The binder covered a largely helical surface of RNA polymerase subunit sigma-24 from Pseudomonadota, where nonpolar side chains lay among charged ones, along with a loop near the target's C-terminus. All structures and binding outcomes here were computed, and none was measured in an assay.

Target sequence: MHTPSPDDMPDDTLMAAYAAGDASAFERLYQRHEAGLYRFVRRLLGPALAAQTDEVFQDTWLRVVRSREAWSPQGATFRTWLFTLAHRRVIDVWRRSGREVSMAADDDGTPWEPEAGAGTPWSQWPAPSPAPHGDDLAFWRRAGERLLTCLEQLPLAQRSAFLLHHDDELPLADVARALEVGFETAKTRLRYAMAKLRTCMGAYLAPLQTTDPR

Starting binder, 91 residues: MAALDIEEVKEYLKKFKRASIIPMSDDDDDDDILYDIEVEEVGDTLILHYTTDDGERRTATVYGVNEELNVVFPTPRSGNTVTPAILFLRR

Backbone model:
């Protein structure tokens, strides 16, 4: 029986080999995780900070390189640790830009208000008119664009939780670990993110509820 | 779909077996998980077949896909009611 290809090696095994001097192990880790990491960074920064995406992405990998001897699998997967590094760097970029970051130790779970703290209030966003048909391709293309806009309007803390859980498929415990918060805080952030997305998208999709194209 | 090659979308959707659904109803905060997702092509239309948390087999028509977010915009049907929803696809 032949062993699986090197691409099937666990991340922890690749990290140990890299720490022992095997540069090929780092290349495999990079190839495995680079697309998901890049997407996370870009989505979290949003269009206003998109020019910083490459810098954050590269800085995150440099920290992996510099930390290889200190890395320890103390209950966290390599992937979760990688997202922790990226999240810390995004916060630094966000603060440097002058944008508000409410991710500090004052996570009090303050109830979300639909129009408070949002960019353009969703009640002011145009609904499609007249009511679209289900096969309206332009409508559904704009629905995807609307969803991205809705995500960009989430507070950074809630956007992070949403992207890690739904886009990158981390279990909620690992989301909490990556964001360096308690489990209940991560759960609350995700719940608030989902509620805001429902409100933001609901205004756009509402006309379909009155159309039944038998 | 002119913008979406039906065959390419069908192959893309086959990668996923579960989804989180967000209904667009004001009174529904529940995020249900859908299981055993299967894709069927009927004419020019893609139909998702799936199993709900309570074990019922249901269908939804696929109207849009965003591969960047792994999102589908379906219109599920419950009786005579058509309710828009967002599906966040999972493997």

The starting binder met this surface mainly through its strands and loops, and served as the first running best.

## Mutant 1: D26Y

D26Y gave a binder predicted to be about as tight as the running best. The binder's loop residue Asp26 had only grazed target Arg198, and tyrosine found no lasting partner, so little seemed to depend on this side chain. The substitution was not kept.

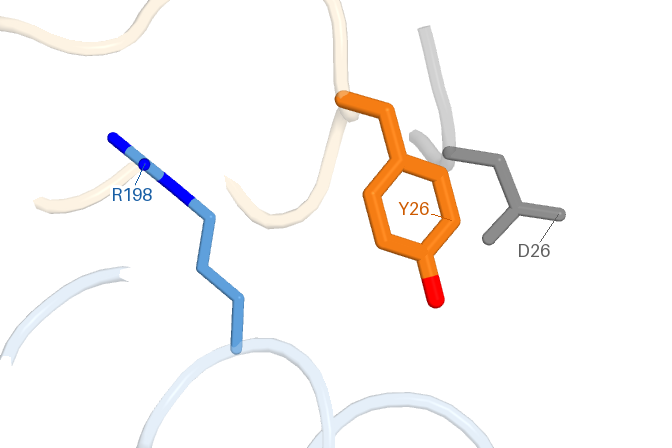
D26Y near target Arg198, with the old side chain gray, the new one orange and target residues blue. Each close-up shows one of several predicted models, with close polar atoms joined by dashes; the discussion ignores those that don't recur across predictions.

## Mutant 2: P84F

With P84F, binding would probably be severely compromised. The binder's loop residue Pro84 had nestled against target Leu205, Leu208 and Gln209, whereas the mutant could not be placed reliably. Phenylalanine may have been too bulky, or the loop may have needed proline's rigidity.

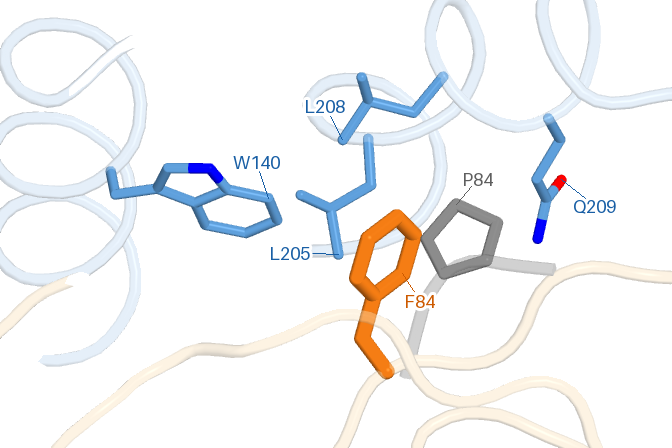
P84F with target Trp140, Leu205, Leu208 and Gln209.

## Mutant 3: M24R and I86V

The M24R, I86V mutant was predicted to perform worse than the running best. The binder's loop residue Met24 had lain against target Arg198, Met201 and Leu205, but arginine held no contact, perhaps because its charge suited neither the nonpolar residues nor Arg198. On strand 7, Val86 still touched target Met201. The binder shifted, and its Ser20 gained a hydrogen bond to target His166.

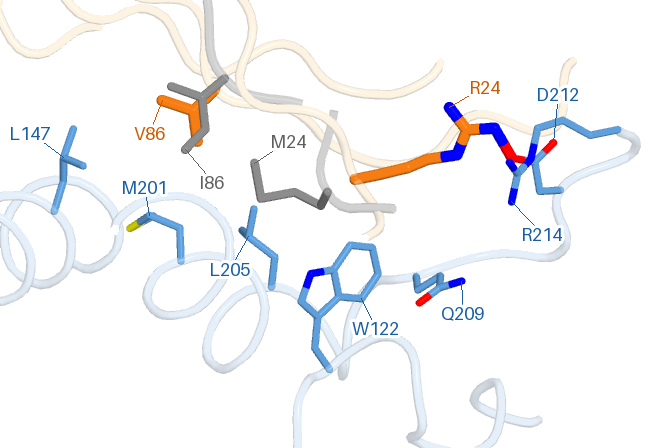
M24R and I86V with target residues including Leu147, Met201 and Leu205.

## Mutant 4: D26T, F73M and I86T

With D26T, F73M and I86T, the modelled interaction lost much of its strength. Binder Phe73, on strand 6, had rested on target Trp140, Ala143 and Gly144, and Ile86 on target Met201. No dependable binding arrangement emerged. Losing a ring and adding a hydroxyl at these nonpolar contacts plausibly mattered more than changing the peripheral Asp26.

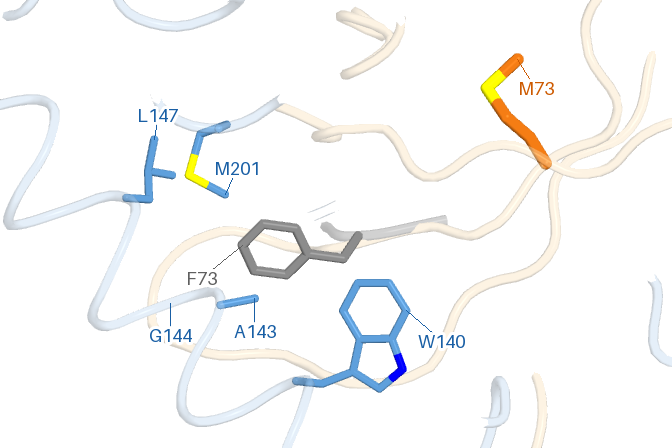
F73M laid onto the earlier pose, with target Trp140, Ala143 and Gly144.

## Mutant 5: A3L, D32E and F73L

Predicted engagement faded with A3L, D32E and F73L, and the binder's placement became uncertain. Binder Ala3 had just brushed target Leu137, and Asp32 had no regular partner. Losing the Phe73 ring beside target Trp140 was therefore a possible cause, though it was not isolated.

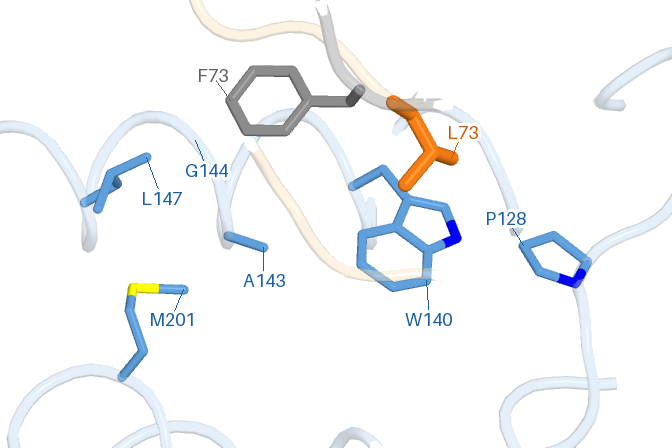
F73L with target residues including Trp140, Ala143 and Gly144.

## Mutant 6: L69Y, F73Y and F88D

The model's verdict on L69Y, F73Y and F88D was greatly impaired binding, with no trustworthy complex. Binder Leu69, on strand 6, had contacted target Arg43, Leu147 and Leu148, and Phe88, on strand 7, target Phe162. Hydroxyls at 69 and 73 and a carboxylate at 88 would all be costly to bury against nonpolar surface.

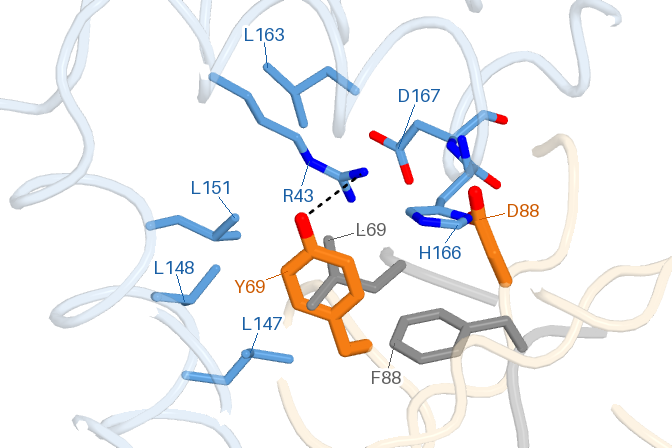
L69Y and F88D with target residues including Arg43, Leu147, Leu148 and His166.

## Mutant 7: M24Q, E68D and P84F

M24Q, E68D and P84F gave a binder predicted to be far looser, and its position was unresolved. P84F had been very damaging alone and could have sufficed. That obscured the effects of making binder Met24 polar and of shortening Glu68, a loop residue grazing target Arg39, Arg42 and Arg43.

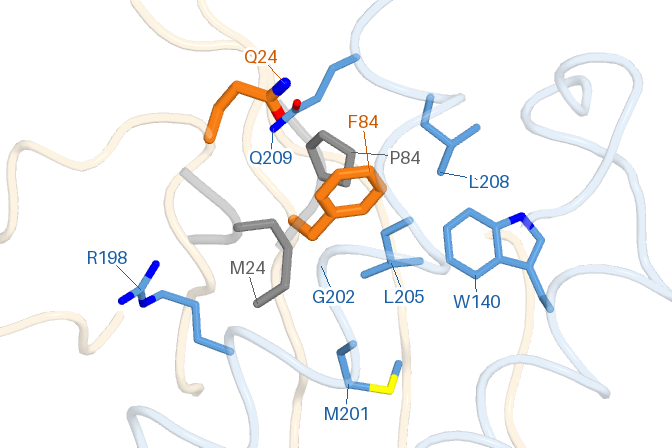
M24Q and P84F laid onto the earlier pose, with target residues including Met201, Leu205 and Leu208.

## Mutant 8: D29Q, F73Q and I86V

With D29Q, F73Q and I86V, binding would probably be badly compromised. The binder's loop residue Asp29 had only skimmed target Arg198. Glutamine at 73 may have been too polar for the Trp140 patch, and valine offered less surface to target Met201, but no reliable structure was available to tell.

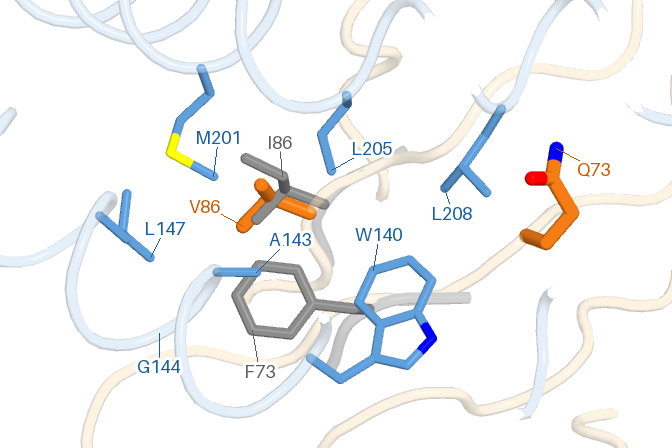
F73Q and I86V laid onto the earlier pose, with target residues including Trp140, Ala143 and Met201.

## Mutant 9: Y63K and N70K

The Y63K, N70K mutant was predicted to outperform the running best, and replaced it. On strand 5, binder Tyr63 had touched target Gly134 and Trp140. Lysine retained Trp140, presumably through its hydrocarbon stem. Position 70, on strand 6, made no sustained contact before or after.

The binder also shifted. Its Asn66 gained a hydrogen bond to the target Trp140 backbone, and Glu68 settled on target Gly144 and Leu148. Meanwhile binder Leu69 left Leu148, Val71 left Leu147 and Phe73 left Trp140. This new seating may have explained the gain, but neither lysine could be credited alone.

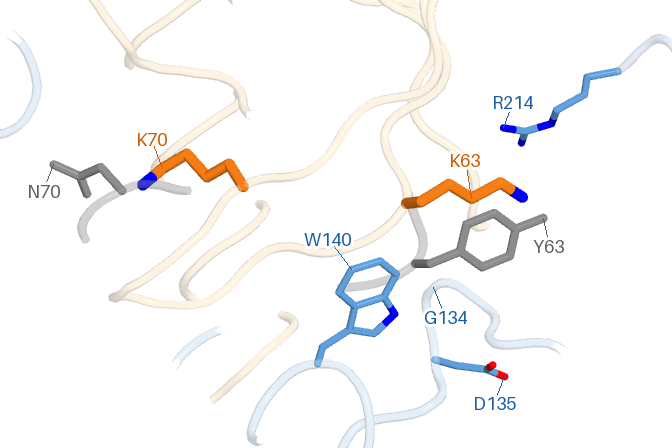
Y63K and N70K with target Gly134, Asp135, Trp140 and Arg214.

## Mutant 10: M24L and N66E

With M24L and N66E, the predicted interaction weakened sharply and no convincing complex formed. Binder Met24 had spanned target Arg198, Met201, Gly202 and Leu205, a site that branched leucine might fit poorly. Glutamate also lacked the amide with which Asn66 could donate a hydrogen bond to the target backbone.

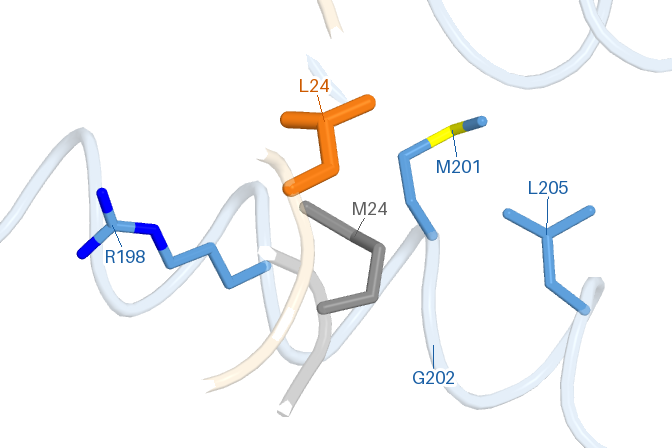
M24L with target Arg198, Met201, Gly202 and Leu205.

## Mutant 11: E67R, N80L and F88I

Engagement was predicted to fade steeply with E67R, N80L and F88I, leaving the binder's position in doubt. In the binder's loops, Glu67 had grazed target Arg43 and Asn80 had touched Pro213, while Phe88 had lain on target Phe162 and His166. Repulsion between arginines and loss of aromatic packing were both plausible.

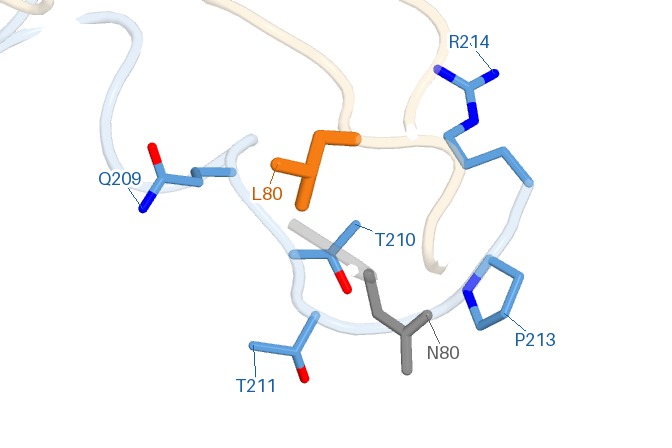
N80L laid onto the earlier pose, with target Gln209, Thr210 and Pro213.

## Mutant 12: K63P, V71I and F88I

For K63P, V71I and F88I, the model indicated heavily impaired binding. Binder Pro63 still touched target Trp140, and Ile88 still met Phe162 and His166, but position 71 on strand 6 moved from Trp140 to Leu147. The binder shifted, regaining some starting contacts while losing the Asn66 hydrogen bond and Glu68's contact with target Gly144. Proline, which lacks a backbone NH, may have disturbed strand 5.

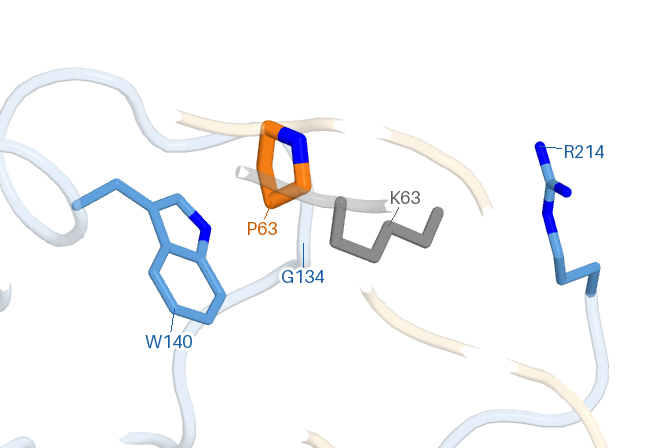
K63P with target Gly134, Trp140 and Arg214.

## Mutant 13: D29E, G64I and V82N

D29E, G64I and V82N gave a binder predicted to be much looser, with no credible placement. Binder Asp29 and Val82 had made backbone hydrogen bonds to target Arg198 and Thr210, respectively, and Gly64 on strand 5 had brushed Trp140. Side-chain changes need not break backbone bonds, so crowding at 64 or an altered loop shape at 82 were only guesses.

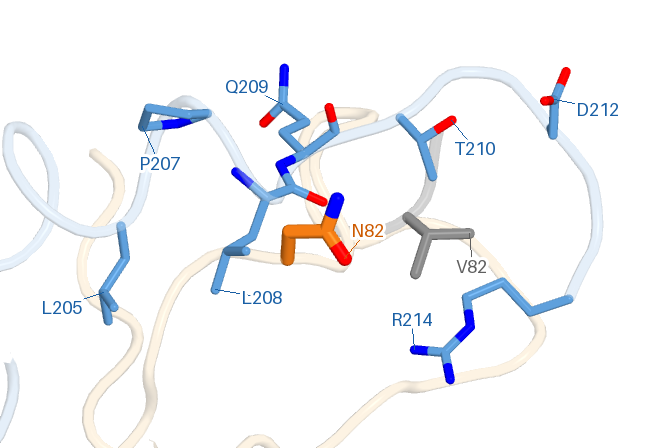
V82N laid onto the earlier pose, with target residues including Leu208, Gln209 and Thr210.

## Mutant 14: F73L

With F73L alone, binding would probably be improved, and this mutant became the running best. Binder Phe73 had by now rested on target Leu208, which leucine scarcely reached. Binder Lys63 gained Leu208, Val71 gained Leu205 and Pro76 gained Asp212, although Leu69 lost Gly144 and Thr83 lost its hydrogen bond to Gln209.

The smaller side chain may have let its neighbors approach. Mutant 5 had carried F73L too, but with other substitutions and in a binder whose ring still lay on target Trp140.

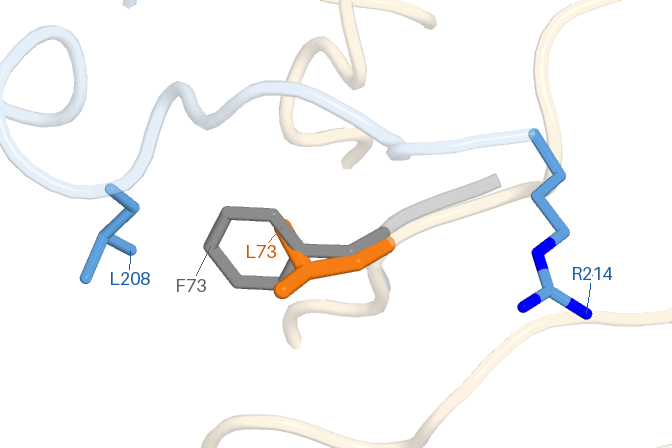
F73L with target Leu208 and Arg214.

## Mutant 15: R90H

The R90H mutant was predicted to perform on par with the running best, and was not kept. On strand 7, binder Arg90 had skimmed target His165, His166 and Glu169, whereas histidine hydrogen-bonded to Glu169 and the His166 backbone. Binder Arg18 gained a salt bridge to Glu169, but Tyr12 lost its bond there and Asp31 left target Met194. Gains and losses apparently balanced.

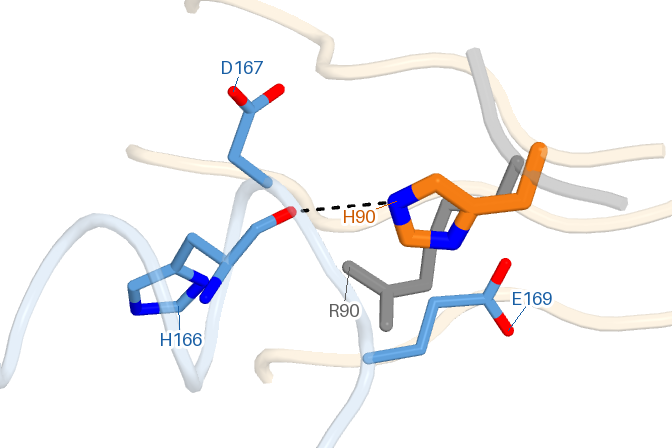
R90H with target His166, Asp167 and Glu169, the old binder laid onto the new pose.

## Mutant 16: N66M and E68D

With N66M and E68D, the modelled interaction lost considerable strength and had no reliable geometry. Binder Glu68 had formed salt bridges with target Arg42 and Arg43 while lying on Gly144 and Leu148. Aspartate kept the charge but perhaps lacked the reach, and methionine could not reproduce Asn66's hydrogen bond to the target Trp140 backbone.

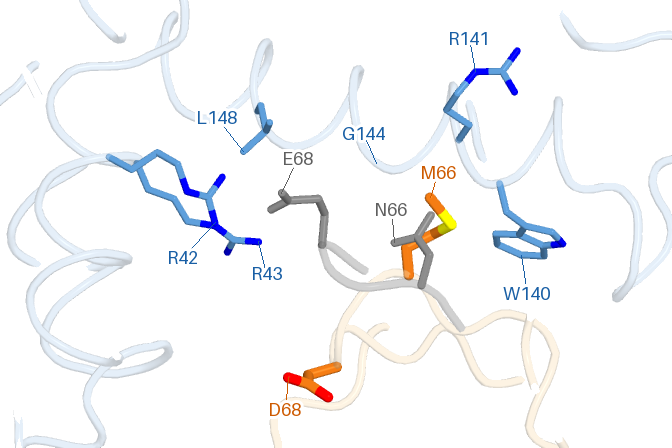
E68D and N66M laid onto the earlier pose, with target residues including Arg42, Arg43 and Trp140.

## Mutant 17: Y12R, M24F and L73S

Predicted engagement fell far with Y12R, M24F and L73S, and the complex was uncertain. Binder Tyr12, on helix 1, had hydrogen-bonded to target Glu169, and Leu73 had only brushed Leu208. A rigid ring may have fitted poorly where Met24 had lain over target Met201 and Gly202, though the other substitutions could have contributed.

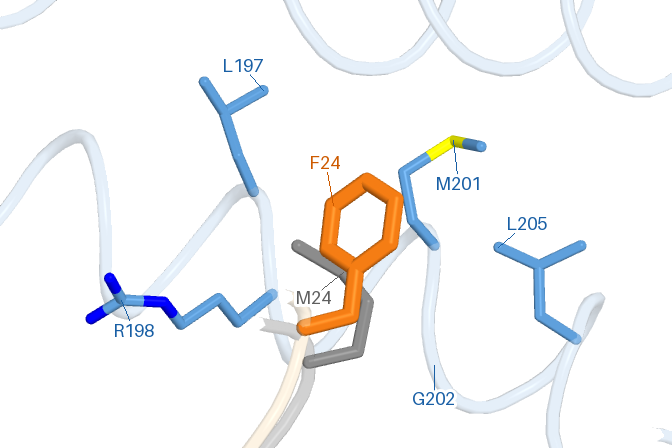
M24F with target Leu197, Arg198, Met201, Gly202 and Leu205.

## Mutant 18: L4D, D29E and D31Y

For L4D, D29E and D31Y, all in binder loops, the model indicated improved binding, making this the running best. Asp4 touched target Leu137, where Leu4 had held no contact. Asp29 had grazed target Arg198, whereas the longer Glu29 formed a salt bridge with Arg191. Tyr31 kept Asp31's contact with target Met194, added packing on His165 and His166, and hydrogen-bonded to His165.

Binder Ile22 and Asp30 also gained contacts with target Arg198, while Tyr12 lost Glu169. The longer side chains plausibly helped, but none was isolated, and D29E had also appeared in the much weaker mutant 13.

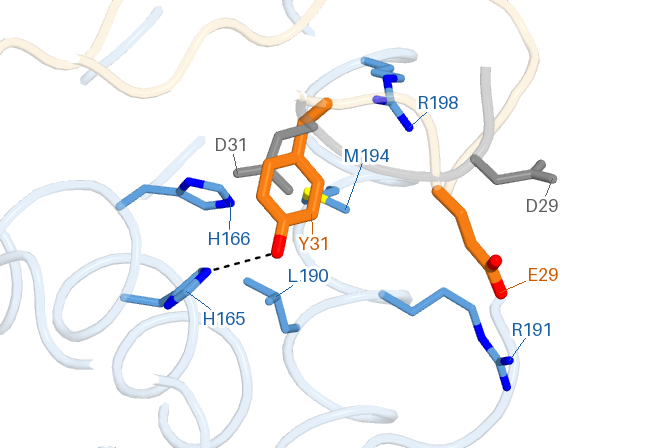
D31Y and D29E with target residues including His165, His166, Arg191 and Met194.

## What the predictions favored

The best design was mutant 18, carrying L4D, D29E, D31Y, Y63K, N70K and F73L. It was predicted to bind far better than the starting binder, with a confidently modelled interface.

Final binder: MAADDIEEVKEYLKKFKRASIIPMSDDDEDYDILYDIEVEEVGDTLILHYTTDDGERRTATVKGVNEELKVVLPTPRSGNTVTPAILFLRR

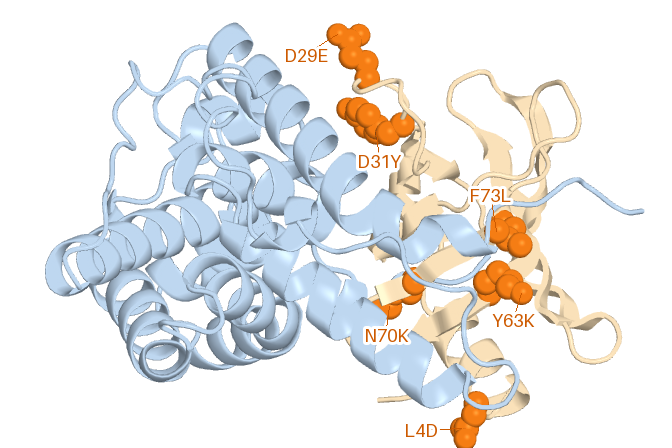
The final complex, with the target pale blue, the binder pale orange and side chains differing from the start as orange spheres.

The predictions favored a nonpolar center. Binder Met24, Pro84 and Ile86 covered the target surface around Met201 and Leu205, Leu69 and Val71 lay on Trp140, and Ile22 and Phe88 met Phe162. Once the binder had shifted, with Lys63 along Trp140, leucine was preferred to phenylalanine at 73.

Around this center, they favored polar side chains with sufficient reach: binder Glu68 for target Arg42 and Arg43, Asn66 for the Trp140 backbone, and probably Glu29 for Arg191 and Tyr31 for His165. The substitutions tried alone at 26 and 90 made little difference.

The clearest thing to avoid was phenylalanine in place of binder Pro84. Replacing Met24, Asn66 or Phe88, shortening Glu68 or Ile86, and placing polar groups in the center also accompanied weaker predicted binding, although always alongside other substitutions.